Our target is the endoribonuclease YbeY from Pseudomonadota.

Target sequence: MHDIEVQFATTSKVALPKQKDFTVWANIAITVTHKSVKEITIRIVDSDEMQKLNKTYRNKDSSTNVLAFPCDEANSNYLGDIVICAATVEKEATEQNKSLMAHFAHLTIHGCLHLLGYEHQNDAQAQKMETLEIELLKTLNYTNPYNQT

Starting minibinder: MSEFEMIALVAIAYIAVKAVQGEKFSKEEAEELLAMIEDLKKEVKGNKQLQRKLEEAEAKLKEMREEGDQ

Backbone model:
């Protein structure tokens, strides 16, 4: 199994997923594309930290739900970092009428696929990435996140 | 969730993804995965839902493997 570090750096009072939940989600996403042991960090943050990161690394003045930071080091087993904004995920789950757990699972898998080099810049890339996400979530008994609310 | 339950979910997901991508398994890979599934069924026997998912993945794997002479 892969080495998944989870950092709870949030003041959110909702019942967030536990370390083991993120570990399952990340292992599923990484193992279907890579069999060698990999390492990642998943950091759960508040809107203030996400806004800073989005400004610094994406030149946007807003918060977002997830950011992925691939590791640049050659020959490293470290894939990179995933940063998830708890407040944004909570808001989106409510707006989309999905459980908080389901939305966290999707965004965690989505972030892992980005660290693994998946893109969605065109229709073919988006279809490949979304198909993978749908099947991984189905294994976890979650519905297709790309169905309309 | 036990370590074996996590490994079982990973194996089920792997097979499901390969099926959707239209890929097939070599004889060697299929035999390795089938053996792993048999061991996982024993390790998670108290989890009926996971047992059913492992059985479904096993059946799908048998459909996907290359036949005989390949």
């Amino acid at each position: 199994m892969h080495d998944i570090e989870v950092q709870f750096a949030t003041t959110s009072k909702v019942a967030l997923p536990k370390q083991k939940d993120f570990t399952v989600w990340a292992n599923i996403a990484i193992t279907v594309t890579h069999k060698s042991v990999k390492e990642i960090t998943i950091r759960i943050v508040d809107s203030d930290e996400m806004q800073k990161l989005n400004k610094t690394y994406r030149n946007k003045d807003s918060s977002t739900n997830v950011l992925a930071f691939p590791c640049d080091e050659a020959n490293s087993n470290y894939l990179g970092d995933i940063v998830i904004c708890a407040a944004t995920v909570e808001k989106e789950a409510t707006e989309q009428n999905k459980s908080l757990m389901a939305h966290f699972a999707h965004l965690t898998i989505h972030g892992c696929l980005h660290l693994l080099g998946y893109e969605h810049q065109n229709d073919a890339q988006a279809q490949k990435m979304e198909t993978l996400e749908i099947e991984l979530l189905k294994t976890l008994n979650y519905t297709n996140p790309y169905n309309q609310t | 969730m036990s370590e074996f339950e996590m490994i079982a979910l990973v194996a089920i997901a792997y097979i499901a993804v390969k099926a959707v991508q239209g890929e097939k398994f070599s004889k060697e890979e299929a035999e390795e995965l089938l053996a792993m599934i048999e061991d996982l069924k024993k390790e998670v026997k108290g989890n009926k839902q996971l047992q059913r998912k492992l059985e479904e993945a096993e059946a799908k794997l048998k459909e996907m493997r290359e036949e005989g002479d390949q």

Every structure and outcome here was computed rather than measured, with each effect coming from a comparison of predicted interfaces.

## Variant 1: M6A+L9F+Y14R

We began with three mutations in the binder's first helix. M6 had rested against target M1, T23, V24 and N27, L9 had grazed V24, I28, T139 and L140, and Y14 had leaned on V32 and K35.

Here's my read on this trio: probably a large loss in predicted affinity. No reliable pose emerged. Trimming M6 may have removed useful packing, but the three effects could not be separated.

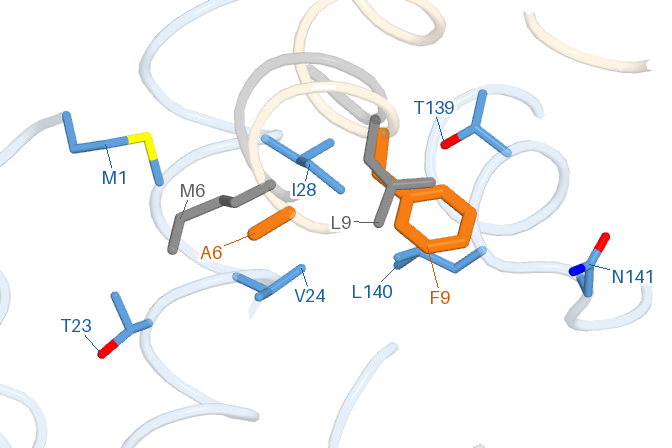
M6A and L9F near target M1, V24, I28 and L140, with old side chains gray, new ones orange and target residues blue. Here and below, any dashes link polar atoms that lie close in one sampled model; the text counts only contacts that most of the models share.

## Variant 2: L9R+A13S+Q49I

Alongside L9, this variant changed binder A13, which had packed against target T139, and Q49, which had skimmed target N141 from the third helix.

Honestly, the mutant looked like a big step backward in the prediction. It had no dependable placement on the target. Two nonpolar side chains had turned polar beside a largely greasy surface, which may have contributed.

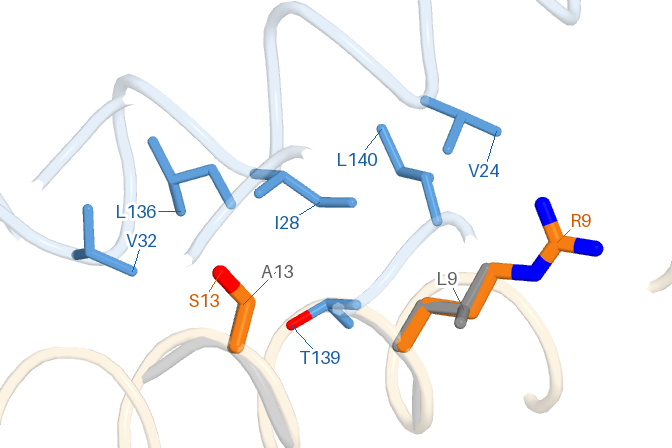
A13S and L9R laid onto the earlier design's pose, near target V24, I28, V32, L136 and T139.

## Variant 3: L9I+A13P+V17Y

Binder L9 and A13 changed again, joined by V17, which had nestled among target V32, L132 and L136.

With these mutations, the binder was expected to bind far less tightly, and its position was uncertain. Proline lacks the backbone hydrogen that a helix needs, and tyrosine may have crowded the space around position 17. Either could have been enough.

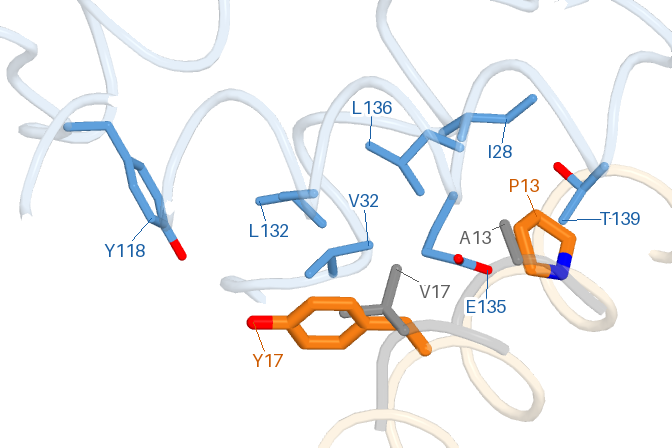
V17Y and A13P among target I28, V32, L132, L136 and T139.

## Variant 4: M6W+A13H+A16N

Here three binder side chains grew: M6 beside target V24 and N27, A13 against T139, and A16, which had only brushed E135 and T139.

My read was a steep drop in predicted affinity. Without a trustworthy pose I could only infer that the added bulk kept the helix from lying close. The starting design remained the current lead.

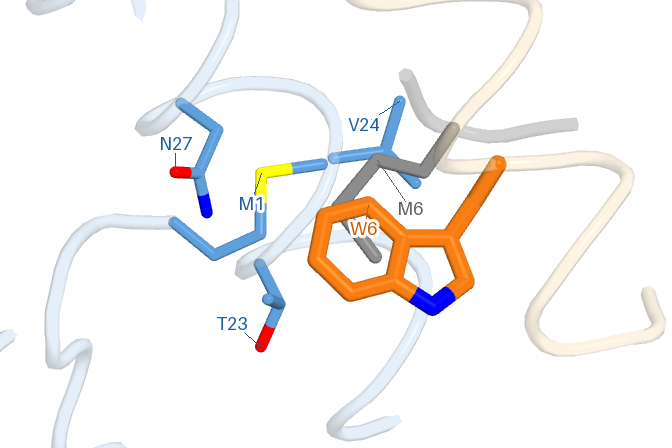
M6W beside target M1, T23, V24 and N27.

## Variant 5: L9K+Y14E+V20L

This variant put charges at binder L9, lightly touching the target's V24 and I28, and at Y14, against V32 and K35. It also lengthened V20, which lay on target E135.

Honestly, the prediction looked like a wash, so the current lead stayed. Binder K9 packed on target V24, E14 on T31, and L20 on E135, while binder M1 reached target K20. Lysine and glutamate have carbon stretches that can pack while their charged tips stay in water, which may explain the tolerance.

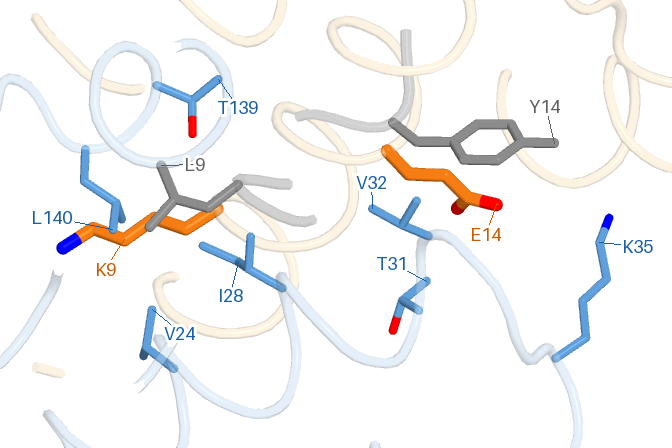
L9K and Y14E near target V24, I28, T31, V32 and K35.

## Variant 6: Y14W

Next came a single mutation, enlarging the binder's aromatic ring that had lain against target V32 and K35.

With Y14W, the binder was expected to bind about as tightly, and it was not kept. The tryptophan lay on target T31 and H34 instead. Binder Q21 gained contact with target L132, and binder K53 hydrogen-bonded to the K138 backbone, but binder E29 lost its salt bridge to target K35. Gains and losses apparently cancelled.

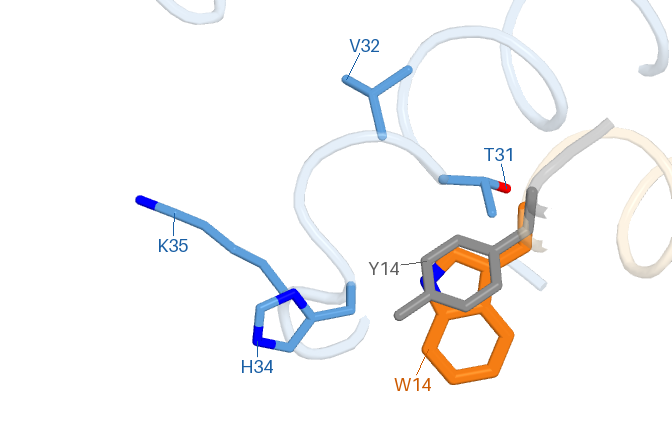
Y14W beside target T31, V32, H34 and K35.

## Variant 7: M6L+I7M+A16G

Binder M6 had covered target M1, T23, V24 and N27, its neighbor I7 had touched M1, and A16 had sat just within reach of E135 and T139.

Here's how I read this one: probably a gain in predicted affinity. It became the current lead. L6 kept all those partners except T23, M7 stayed on target M1, and G16 grazed E135. Binder Q21 picked up target L132, although Y14 and E29 both let go of target K35. Leucine may have fitted more snugly, or glycine may have let the helix settle closer, but the contacts did not single out a cause.

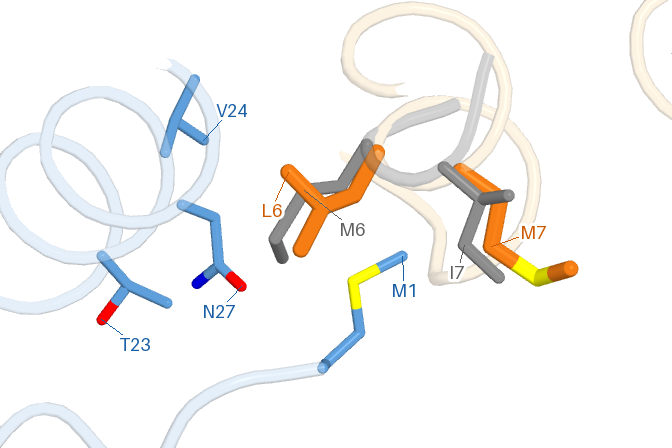
M6L and I7M against target M1, T23, V24 and N27.

## Variant 8: V10M

In the current lead, binder V10 packed against target M1, N27 and T31. This variant swapped it for a longer, unbranched side chain.

Honestly, the V10M mutant looked like an improvement in the model, and it was carried forward. Methionine touched the same three residues, and the salt bridge from binder E29 to target K35 returned. Its flexible chain plausibly filled the space better, and methionine also suits a helix better than valine does.

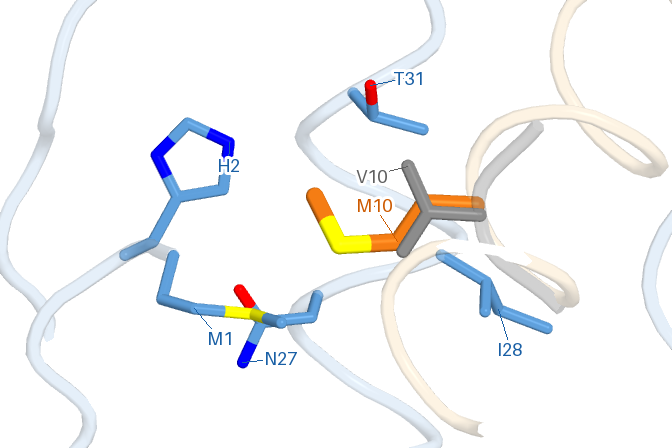
V10M beside target M1, H2, N27, I28 and T31.

## Variant 9: L6Q+L9Y+V17L

By now binder L6 lay on target M1, V24 and N27, L9 on I28, and V17 on V32, L132, E135 and L136.

With all three replaced, the binder was expected to bind much more weakly. The model could not place it with confidence. Glutamine may have weakened the nonpolar packing at position 6, while the larger residues at 9 and 17 may have lacked room.

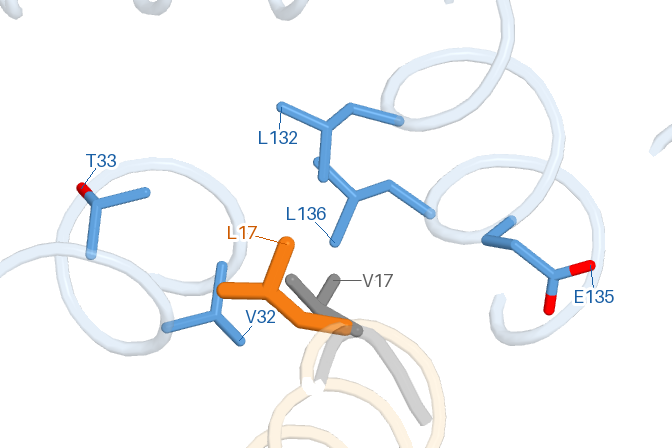
V17L among target V32, T33, L132, E135 and L136.

## Variant 10: V20Y

Binder V20 had rested across target T131 and E135, and here it became a large aromatic residue.

My read on V20Y was a likely loss in predicted affinity. Tyrosine held only T131, and neighboring binder Q21 came away from target L132. Leucine had been tolerated here in variant 5, so the rigid ring may simply have been too much for this end of the helix.

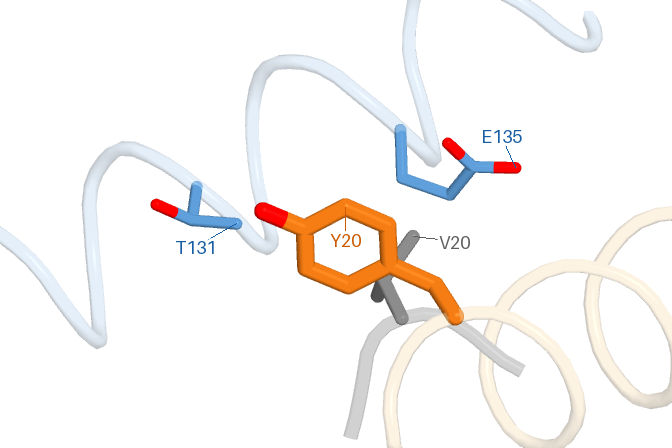
V20Y beside target T131 and E135.

## Variant 11: V17E

This mutation placed an acid where binder V17 had contacted target V32, L132, E135 and L136.

Frankly, the modelled mutant looked like a major step backward. Glutamate retained only V32 and L132. Three other binder contacts disappeared: A13 with target T139, V20 with T131, and Q21 with L132. Burying a charge among nonpolar residues, close to the target's own acidic E135, was probably costly, and the extra length may have pushed the helix away.

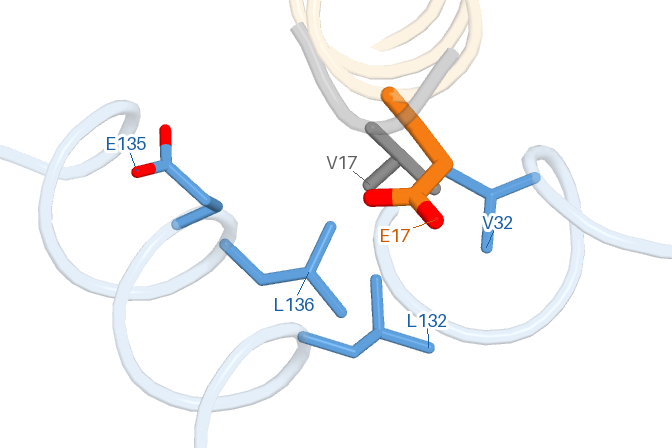
V17E among target V32, L132, E135 and L136.

## Variant 12: L6Y+A13S+Y14I

These mutations replaced binder L6, on target M1, V24 and N27, along with A13 on T139 and Y14 on V32.

With this set, the binder was expected to bind far less tightly. Y6 kept only target M1, S13 and I14 made only glancing contacts, and the salt bridge from binder E29 to target K35 broke. Packing loosened at all three sites, so I could not blame just one, though the ring at position 6 seemed a poor substitute for leucine.

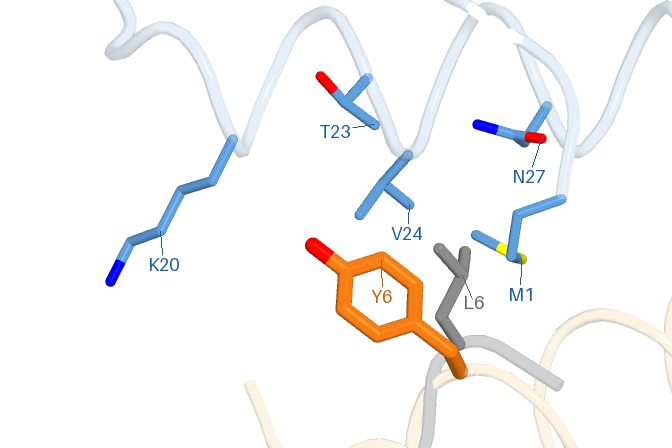
L6Y near target M1, K20, T23, V24 and N27.

## Variant 13: L9Q+I12M+K60R

Binder L9 had packed on target I28 and I12 on T139, while K60, in the third helix, had just reached E135.

I read this as a probable large loss in computed affinity. Q9 and M12 made only faint contacts, R60 had no stable partner, and binder Q49 lost a hydrogen bond to target N141. My inference was that weaker packing around target I28 and T139 also unsettled the third helix.

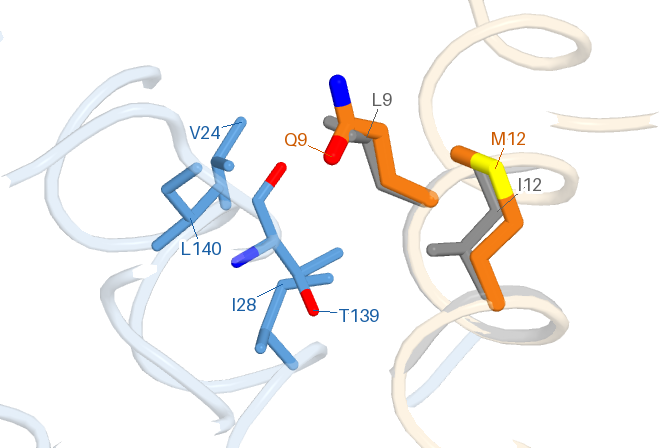
L9Q and I12M near target V24, I28, T139 and L140.

## Variant 14: L9I+A13E+K53R

Here binder L9, on target I28, and A13, on T139, changed together with K53, which had hydrogen-bonded to N141.

Honestly, this prediction looked like a long step backward, with no convincing pose. Glutamate would have brought size and charge into a close, mostly nonpolar spot. Every replacement of A13 had accompanied a large predicted loss, although none was tested alone.

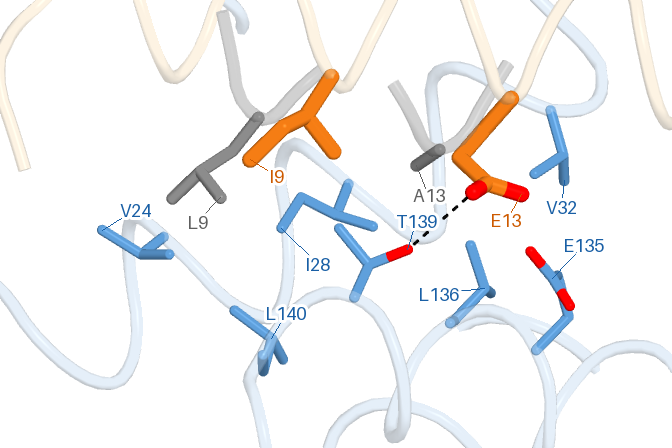
A13E and L9I near target V24, I28, V32, L136 and T139.

## Variant 15: M10Q+V20I+E29A

Binder M10 had covered target M1, N27 and T31, V20 had lain on T131 and E135, and E29, in the second helix, had paired with K35.

With these three mutations, the binder was expected to bind less tightly. Q10 packed on and hydrogen-bonded to target T31 but gave up M1 and N27. I20 kept both partners, A29 had no lasting contact, and binder Q21 left target L132. One new hydrogen bond apparently could not repay the lost packing and salt bridge.

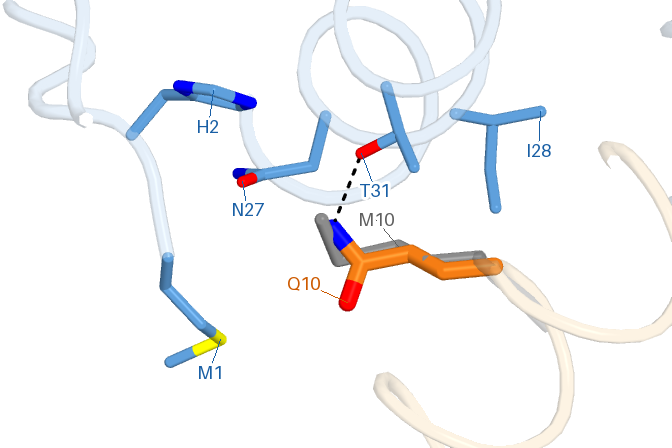
M10Q beside target M1, H2, N27, I28 and T31.

## Variant 16: V17A+Q21L+E63A

Binder V17 had touched target V32, L132, E135 and L136, Q21 had rested on L132, and E63 had made no consistent contact with the target.

Here's my read on this combination: probably a gain in predicted affinity, and it became the current lead. A17 touched only target V32, while L21 spanned K128 and L132, and A63 stayed clear. Binder Y14 gained target T31 and binder K60 formed a salt bridge with E135, though A13 lost T139. A smaller residue at 17 may have let the helix settle while leucine added nonpolar packing, but neither was tested separately.

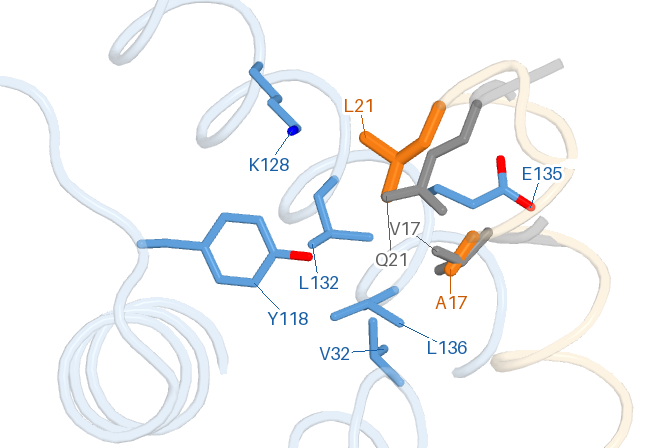
V17A and Q21L near target V32, K128, L132, E135 and L136.

## What the predictions favor

The best design overall was that last one, carrying M6L+I7M+V10M+A16G+V17A+Q21L+E63A. It had a confidently modelled interface and was predicted to bind far better than the start.

Final sequence: MSEFELMALMAIAYIGAKAVLGEKFSKEEAEELLAMIEDLKKEVKGNKQLQRKLEEAEAKLKAMREEGDQ

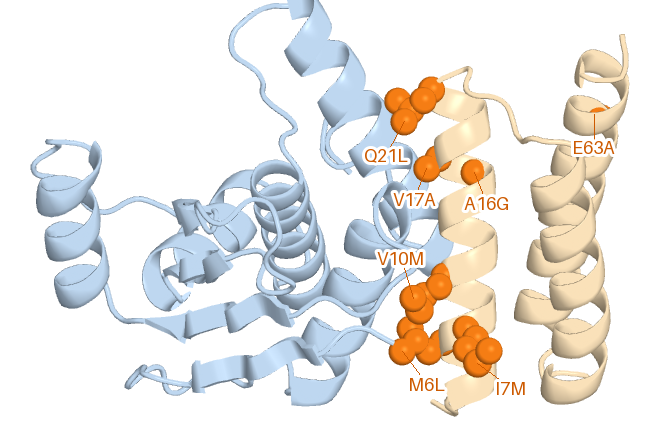
The final complex, with the target pale blue, the binder pale orange and side chains that differ from the start as orange spheres.

So what did this target want? The predictions favored a mostly nonpolar first helix with side chains sized to fit. That meant leucine at binder position 6 and methionines at 7 and 10, covering target M1, V24, N27 and T31, with L9 retained and I12 against T139. In the middle, small residues did best: A13 facing target I28, G16, and A17 facing V32. Farther along, binder V20 lay on target T131 and E135, and L21 on K128 and L132. Position 14 was more forgiving, accepting tryptophan and, in combination, glutamate.

Around that packing, the favored design placed charged side chains opposite polar partners: binder E29 with target K35, K60 with E135, and K53 with N141 and the K138 backbone.

The clearest things to avoid, each tested alone, were an acid at binder position 17 and tyrosine at 20. With less certainty, since these came in combinations, the predictions also discouraged replacing A13, enlarging position 17, putting aromatic, polar or very small residues at 6, and trading M10 for glutamine.